Q: The target is holo-[acyl-carrier-protein] synthase from the Terrabacteria group, possibly one domain of it: MIKGTGVDIIEISRIEKSLTNEKFVERIFTKKEQEYCNSRKQMAVSSYAARFAAKEAVVKALGTGISGGGLWTDIEILPDDDGAPHVKLYGYFAYIATKRKIYNIFISLSHCKEYAVAQAILEG

The starting binder is a nanobody: EVQLVESGGGLVQAGGSLRLFCAASGFTVSDYDMSWLRQAPGKRREWVALITTEGILFYADSVKDRFTISRDNAKNTVSLQMNSLKPEDTAIYFCARVELDEDDLFEPPKVYWGQGTQVTVSS

Predicted starting complex, target first:
């Protein structure tokens, strides 16, 4: 059963400017996400932007917002063994997903020159 | 009438241990998901640990394997055992009652917390 959906779109140039701020990067992205995105070389900025959009989409789908004490780093988006983007939830968001009986989270990422978009679908 | 009173905070050296207590009145702690949050100076409030009504435990990654949340239903208290403390654990710690509508994904959880207890970890 689909328990929720979320979508977010972001201007890549906004993320590019924000990435020069180390406090922004550390607040939003896990170390593993930073390592992965930075390894993308000229695609690094779009990889960050897609993950930012994905985290926003997941939070929207969960319906909780971030203000309840959850951290952006409690949502981690990395390729799985097959290379597809996969979401892991930790801490506060893992609690929310457990209580709301959300067993699977599916995401899709895309971008063009100017925008990154992400969709999240919660199954339970 | 609902009150949460935190205690057990203090000054401790890095590597040390401290146990926080949360006394609840006006409700039964086993009827609610109960949580600890913390706030360091200049930072936003950070979720730390939670125990569900079913006894399932959740921890922030930064405290996993060092902190243990527990509930004593006879005393109507929740506690946080903090081991291997680090200077970055310095914060005001809050006990909280969490109300989550399991069926309404568009409602944020309601969180009720106390006044907090200061924990200071010196290096």
């Amino acid at each position: 059963m689909i328990k929720g959906t979320g979508v977010d779109i972001i201007e890549i140039s906004r993320i590019e400017k924000s990435l020069t701020n180390e406090k922004f990067v550390e607040r939003i992205f896990t170390k593993k996400e930073q390592e992965y995105c930075n390894s993308r070389k000229q695609m690094a900025v779009s990889s960050y932007a897609a993950r930012f959009a994905a985290k926003e989409a997941v939070v929207k789908a969960l319906g909780t917002g971030i203000s309840g004490g959850g951290l952006w780093t409690d949502i981690e988006i990395l390729p799985d063994d097959d290379g597809a983007p996969h979401v892991k939830l930790y801490g506060y968001f893992a609690y929310i997903a457990t209580k709301r009986k959300i067993y699977n989270i599916f995401i899709s990422l895309s971008h063009c020159k100017e925008y990154a978009v992400a969709q999240a679908i919660l199954e339970g | 009438e609902v009150q949460l009173v935190e205690s057990g905070g203090g000054l401790v050296q890095a590597g040390g241990s401290l146990r926080l207590f949360c006394a609840a009145s006006g409700f039964t702690v086993s009827d609610y998901d109960m949580s600890w949050l913390r706030q360091a100076p200049g930072k936003r409030r950070e979720w730390v640990a939670l125990i569900t009504t079913e006894g399932i435990l959740f921890y922030a990654d930064s405290v996993k394997d060092r902190f243990t949340i527990s509930r004593d239903n006879a005393k109507n208290t929740v506690s946080l055992q903090m081991n291997s403390l680090k200077p970055e654990d310095t914060a005001i710690y809050f006990c909280a009652r969490v109300e989550l509508d399991e069926d309404d994904l568009f409602e944020p959880p309601k969180v009720y917390w106390g006044q907090g207890t200061q924990v200071t970890v010196s290096s």

Where do they meet?

A: Mainly along a target helix bearing Tyr92, Tyr95, Ile96, Lys99 and Arg100, and at nearby glycine-rich loops. Numbering is sequential along each chain, not by an antibody scheme. All structures and outcomes here are computed, not measured.

Q: How would binding shift if the first trial gave the binder V98I/L105D?

A: It is predicted to strengthen greatly, so this becomes the parent, the design that further mutations build on. Binder Ile98 keeps valine's contact with target Tyr95. Asp105 gives up leucine's contact with target Lys3 but adds a backbone hydrogen bond to Arg100. An acid may suit those basic neighbours, though neither mutation is isolated.

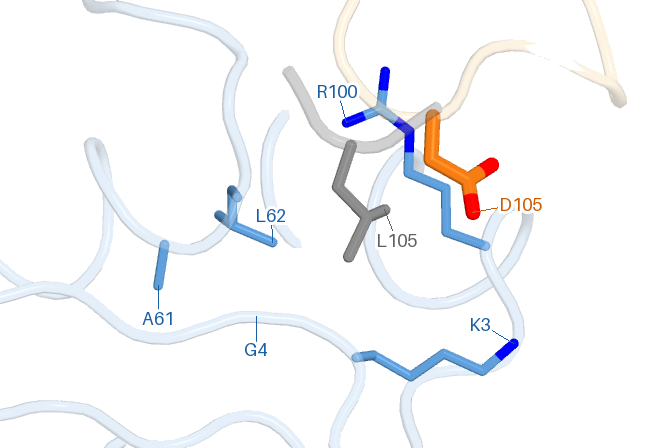
L105D near target Lys3 and Arg100, with the old side chain gray, the new one orange and target residues blue. Throughout, dashed lines are the polar contacts of just the one model drawn; the text follows the consensus of the predictions, so the two can differ.

Q: After Y59F/P109A, does binding go down?

A: Yes, the prediction falls sharply. Binder residue 59 loses its backbone hydrogen bond with target Gly91. Where Pro109 rests against target Tyr92 and Ile96, alanine only grazes Thr64 and Tyr92, and the binder shifts.

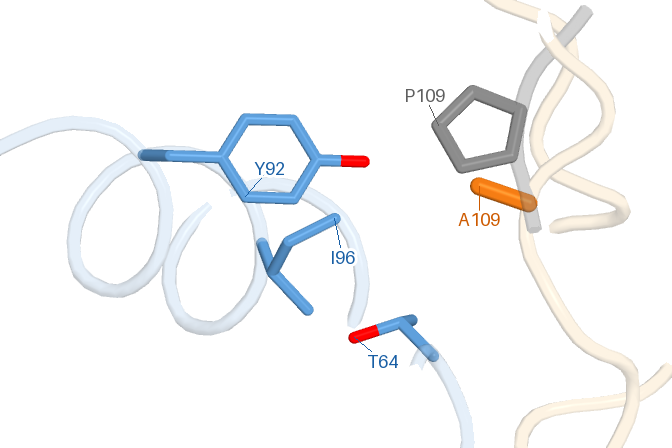
P109A beside target Thr64, Tyr92 and Ile96.

Q: Would F58I/P109L be a gain or a loss?

A: A large predicted loss. In the parent, Phe58 covers target Gly91, Ala94, Tyr95 and Thr98, while Pro109 meets the same helix. Branched chains may fit less well than these rings, but the variant cannot be placed reliably.

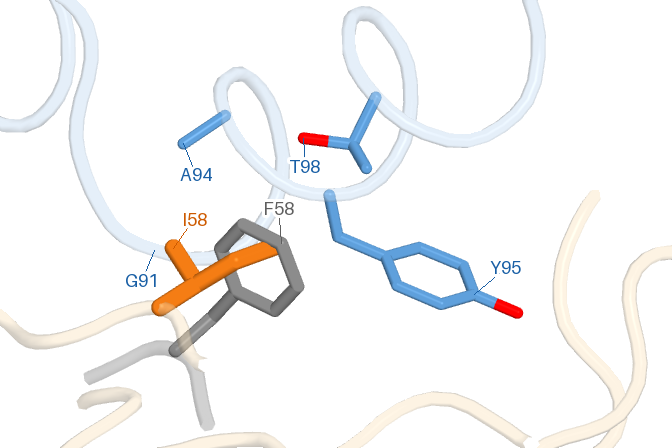
F58I with target Gly91, Ala94, Tyr95 and Thr98.

Q: What would E107N/P109I do to binding?

A: The model expects it to weaken. Binder residue 107 loses its backbone hydrogen bond to target Arg100. Ile109 leaves target Tyr92 and bonds to the backbone of Gly63 as the binder moves, so new contacts need not mean a better fit.

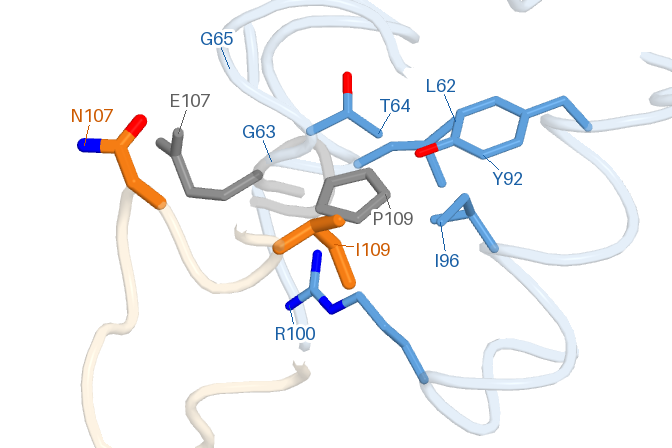
E107N/P109I near target Gly63, Tyr92 and Arg100, with the old binder overlaid on the new pose.

Q: Does D33N/F58N lower binding?

A: Yes, steeply in the prediction, and no dependable pose emerges. Binder Asp33 normally hydrogen-bonds to target Tyr95 and forms a salt bridge with Lys99. Losing that charge, the Phe58 ring or both could be responsible.

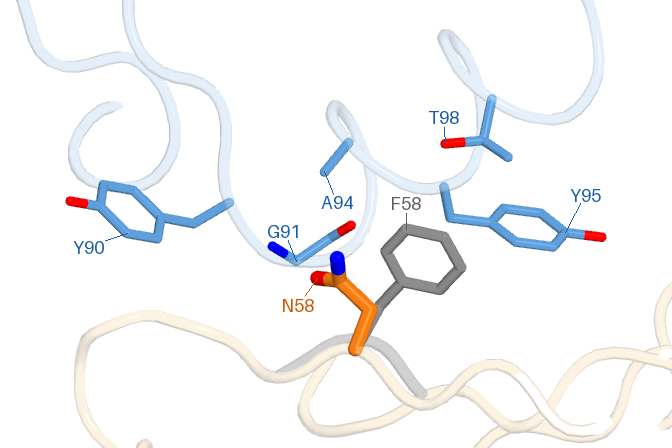
F58N laid onto the parent's pose, near target Ala94, Tyr95 and Thr98.

Q: Is M34T/F58Y a gain or a loss?

A: A heavy loss, as modelled. Binder Tyr58 keeps only target Tyr95 among phenylalanine's partners, perhaps because the hydroxyl fits poorly. Binder residue 34 has no stable target contact either way, but could matter through the fold.

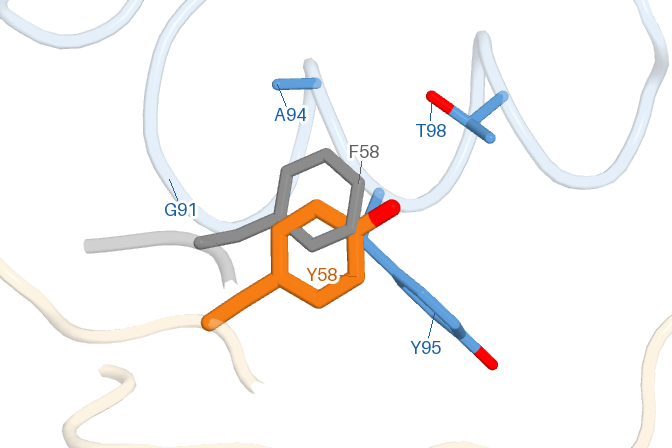
F58Y beside target Gly91, Ala94, Tyr95 and Thr98.

Q: How would binding respond to D105L/E107S?

A: It is predicted to weaken greatly. Both binder positions keep backbone hydrogen bonds to target Arg100, and leucine regains target Lys3, but bonds to target Gly68 and Gly91 vanish. This fits a preference for Asp105 without proving it.

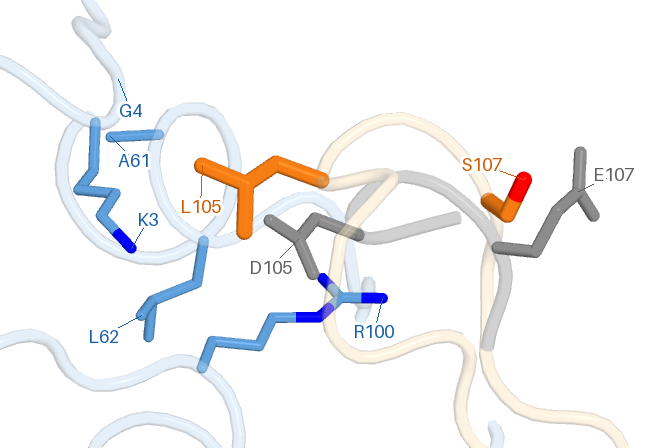
D105L/E107S near target Lys3 and Arg100.

Q: Does binding drop with L100I/F106L?

A: Yes, the computed drop is large. Binder Ile100 still meets target Tyr95, Ile96 and Lys99, while residue 106 loses its faint touch on target Gly63 and Arg100. These small local changes explain little, though the bonds to target Gly68 and Gly91 again disappear.

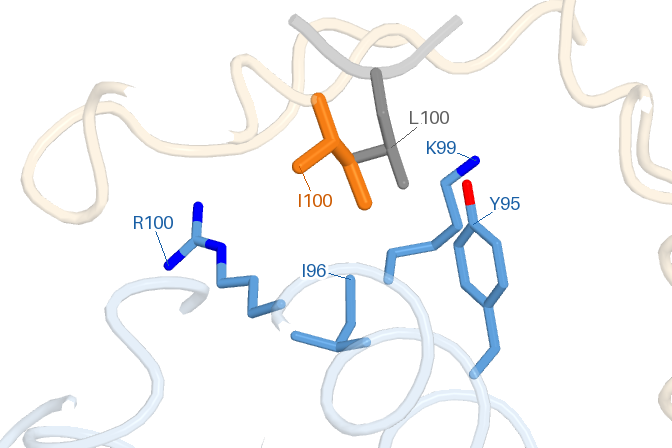
L100I with target Tyr95, Ile96, Lys99 and Arg100.

Q: Would I98L/F106R help or hurt?

A: Neither: predicted binding stays about level, and the parent is kept. Binder Leu98 preserves the hydrophobic contact with target Tyr95. Arg106, like phenylalanine, merely brushes target Gly63, which may be why it is tolerated.

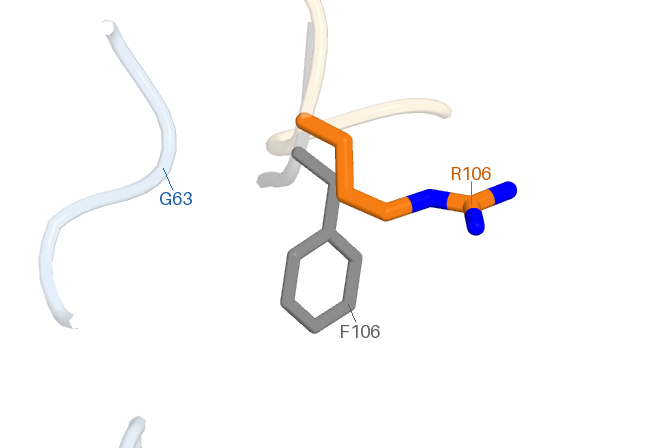
F106R beside target Gly63.

Q: How would binding change with D33N/P109G?

A: The model has it weakening severely, with no trustworthy placement. The binder gives up the charge facing target Lys99 and the ring facing Tyr92 and Ile96. Glycine may also loosen the binder's CDR3 loop.

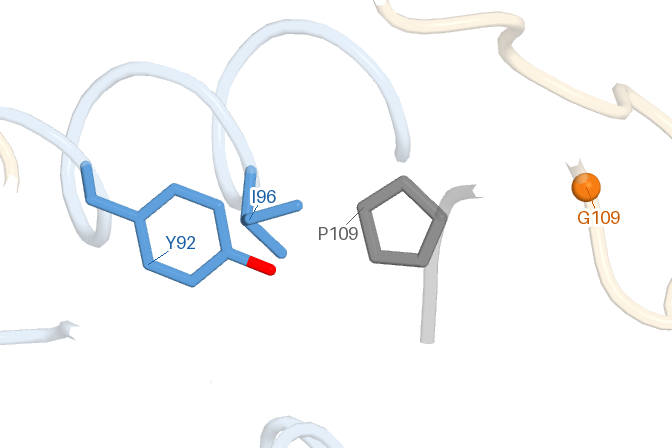
P109G laid onto the parent's pose, near target Tyr92 and Ile96.

Q: After L50F/F58M, is binding lower?

A: Yes, it is predicted to be. Binder Phe50 retains target Tyr92 and Tyr95, but Met58 misses target Gly91 and Thr98, suggesting that a flexible chain covers this surface less well. Binder Trp47 also loses its backbone bond with target Gly69.

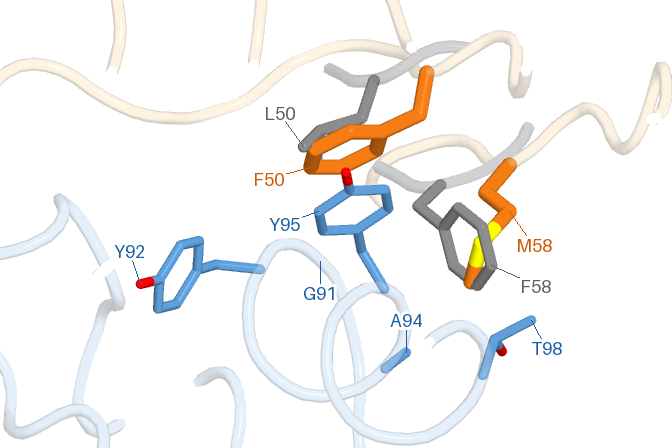
L50F/F58M among target Gly91, Tyr92, Tyr95 and Thr98.

Q: Gain or loss for F58N/D105Y?

A: A large computed loss. Binder Asn58 holds none of phenylalanine's contacts. Tyr105 lies against target Met1, Lys3 and Arg100 without aspartate's backbone hydrogen bond, and the binder sits differently. Either mutation could be the cause.

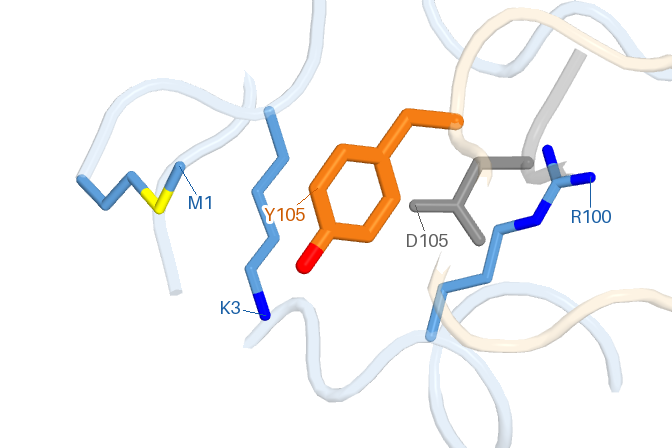
D105Y near target Met1, Lys3 and Arg100.

Q: How would binding shift with L100M/E107N?

A: It is predicted to strengthen, and this becomes the parent. Binder Met100 keeps leucine's partners, target Tyr95, Ile96 and Lys99, while Asn107 loses the backbone bond to target Arg100. Binder Leu50 gains target Gly91. Flexible methionine may settle better against the helix, but the contacts do not clearly explain the improvement.

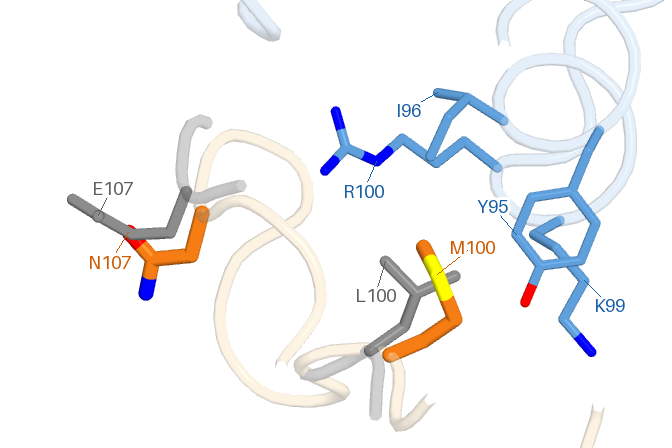
L100M/E107N beside target Tyr95, Ile96, Lys99 and Arg100.

Q: Does F106L/N107D reduce binding from that parent?

A: Yes, in the model. Binder Phe106 now rests against target Gly63, which the smaller leucine hardly reaches. Asp107 only skims target Arg100, as asparagine does, so its charge brings no salt bridge.

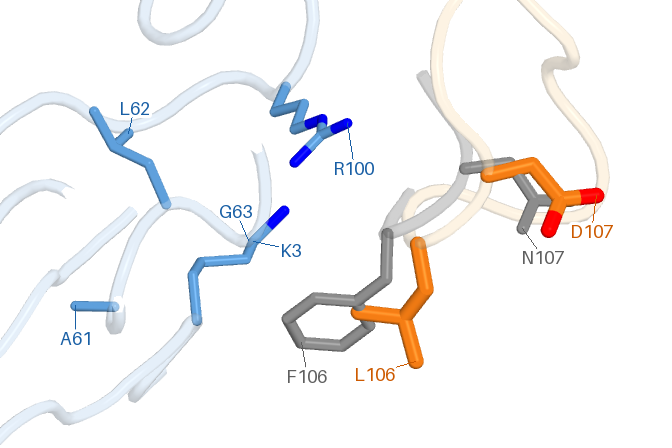
F106L/N107D near target Gly63 and Arg100.

Q: Would F106L/P109I be a gain or a loss?

A: A large predicted loss. Binder Leu106 again loosens its contact with target Gly63. Ile109 trades proline's partner, target Tyr92, for Gly63, Thr64 and Ile96, and the pose moves, as in the earlier P109I trial.

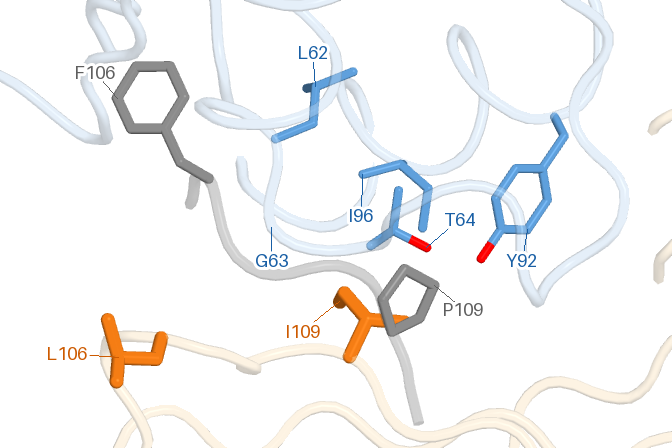
F106L/P109I near target Gly63, Thr64, Tyr92 and Ile96, with the old binder overlaid on the new pose.

Q: What happens to binding with L50K/D105T?

A: It is expected to weaken greatly, and the pose is too uncertain to read. In the parent, Leu50 touches target Gly91, Tyr92 and Tyr95, where lysine would probably bury a charge. Thr105 also removes the acid beside target Arg100.

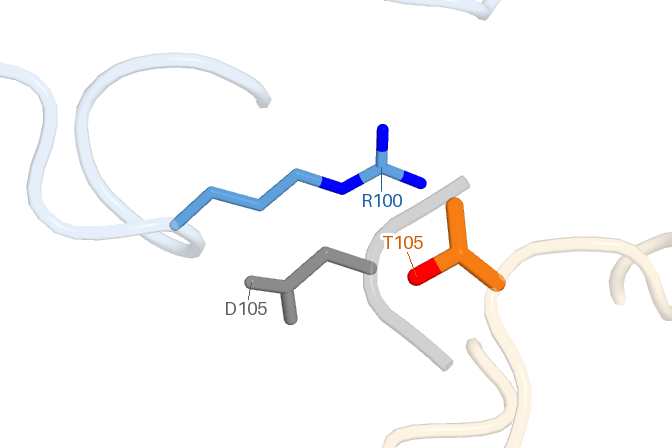
D105T laid onto the parent's pose, beside target Arg100.

Q: Which design comes out best overall?

A: The one carrying V98I/L100M/L105D/E107N, with a confidently modelled interface and far better predicted binding than the start: EVQLVESGGGLVQAGGSLRLFCAASGFTVSDYDMSWLRQAPGKRREWVALITTEGILFYADSVKDRFTISRDNAKNTVSLQMNSLKPEDTAIYFCARIEMDEDDDFNPPKVYWGQGTQVTVSS

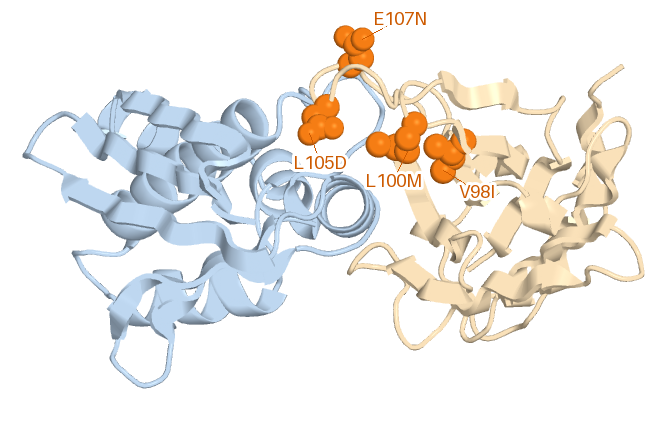
The final complex, with the target pale blue, the binder pale orange and side chains changed from the start as orange spheres.

Q: What does this target want from a binder?

A: The predictions favor hydrophobic cover around target Tyr95, supplied by binder Leu50, Phe58, Ile98 and Met100, with Asp33 pairing with target Lys99. They favor Pro109 against target Tyr92, Asp105 beside target Arg100, and hydrogen bonds from binder Trp47 and Tyr59 to the backbone of the target's loop glycines.

They argue against replacing binder Phe58 or Pro109, neutralizing Asp33, charging position 50 or putting leucine at 106. Since every trial pairs two mutations, each of these single-position preferences remains an inference.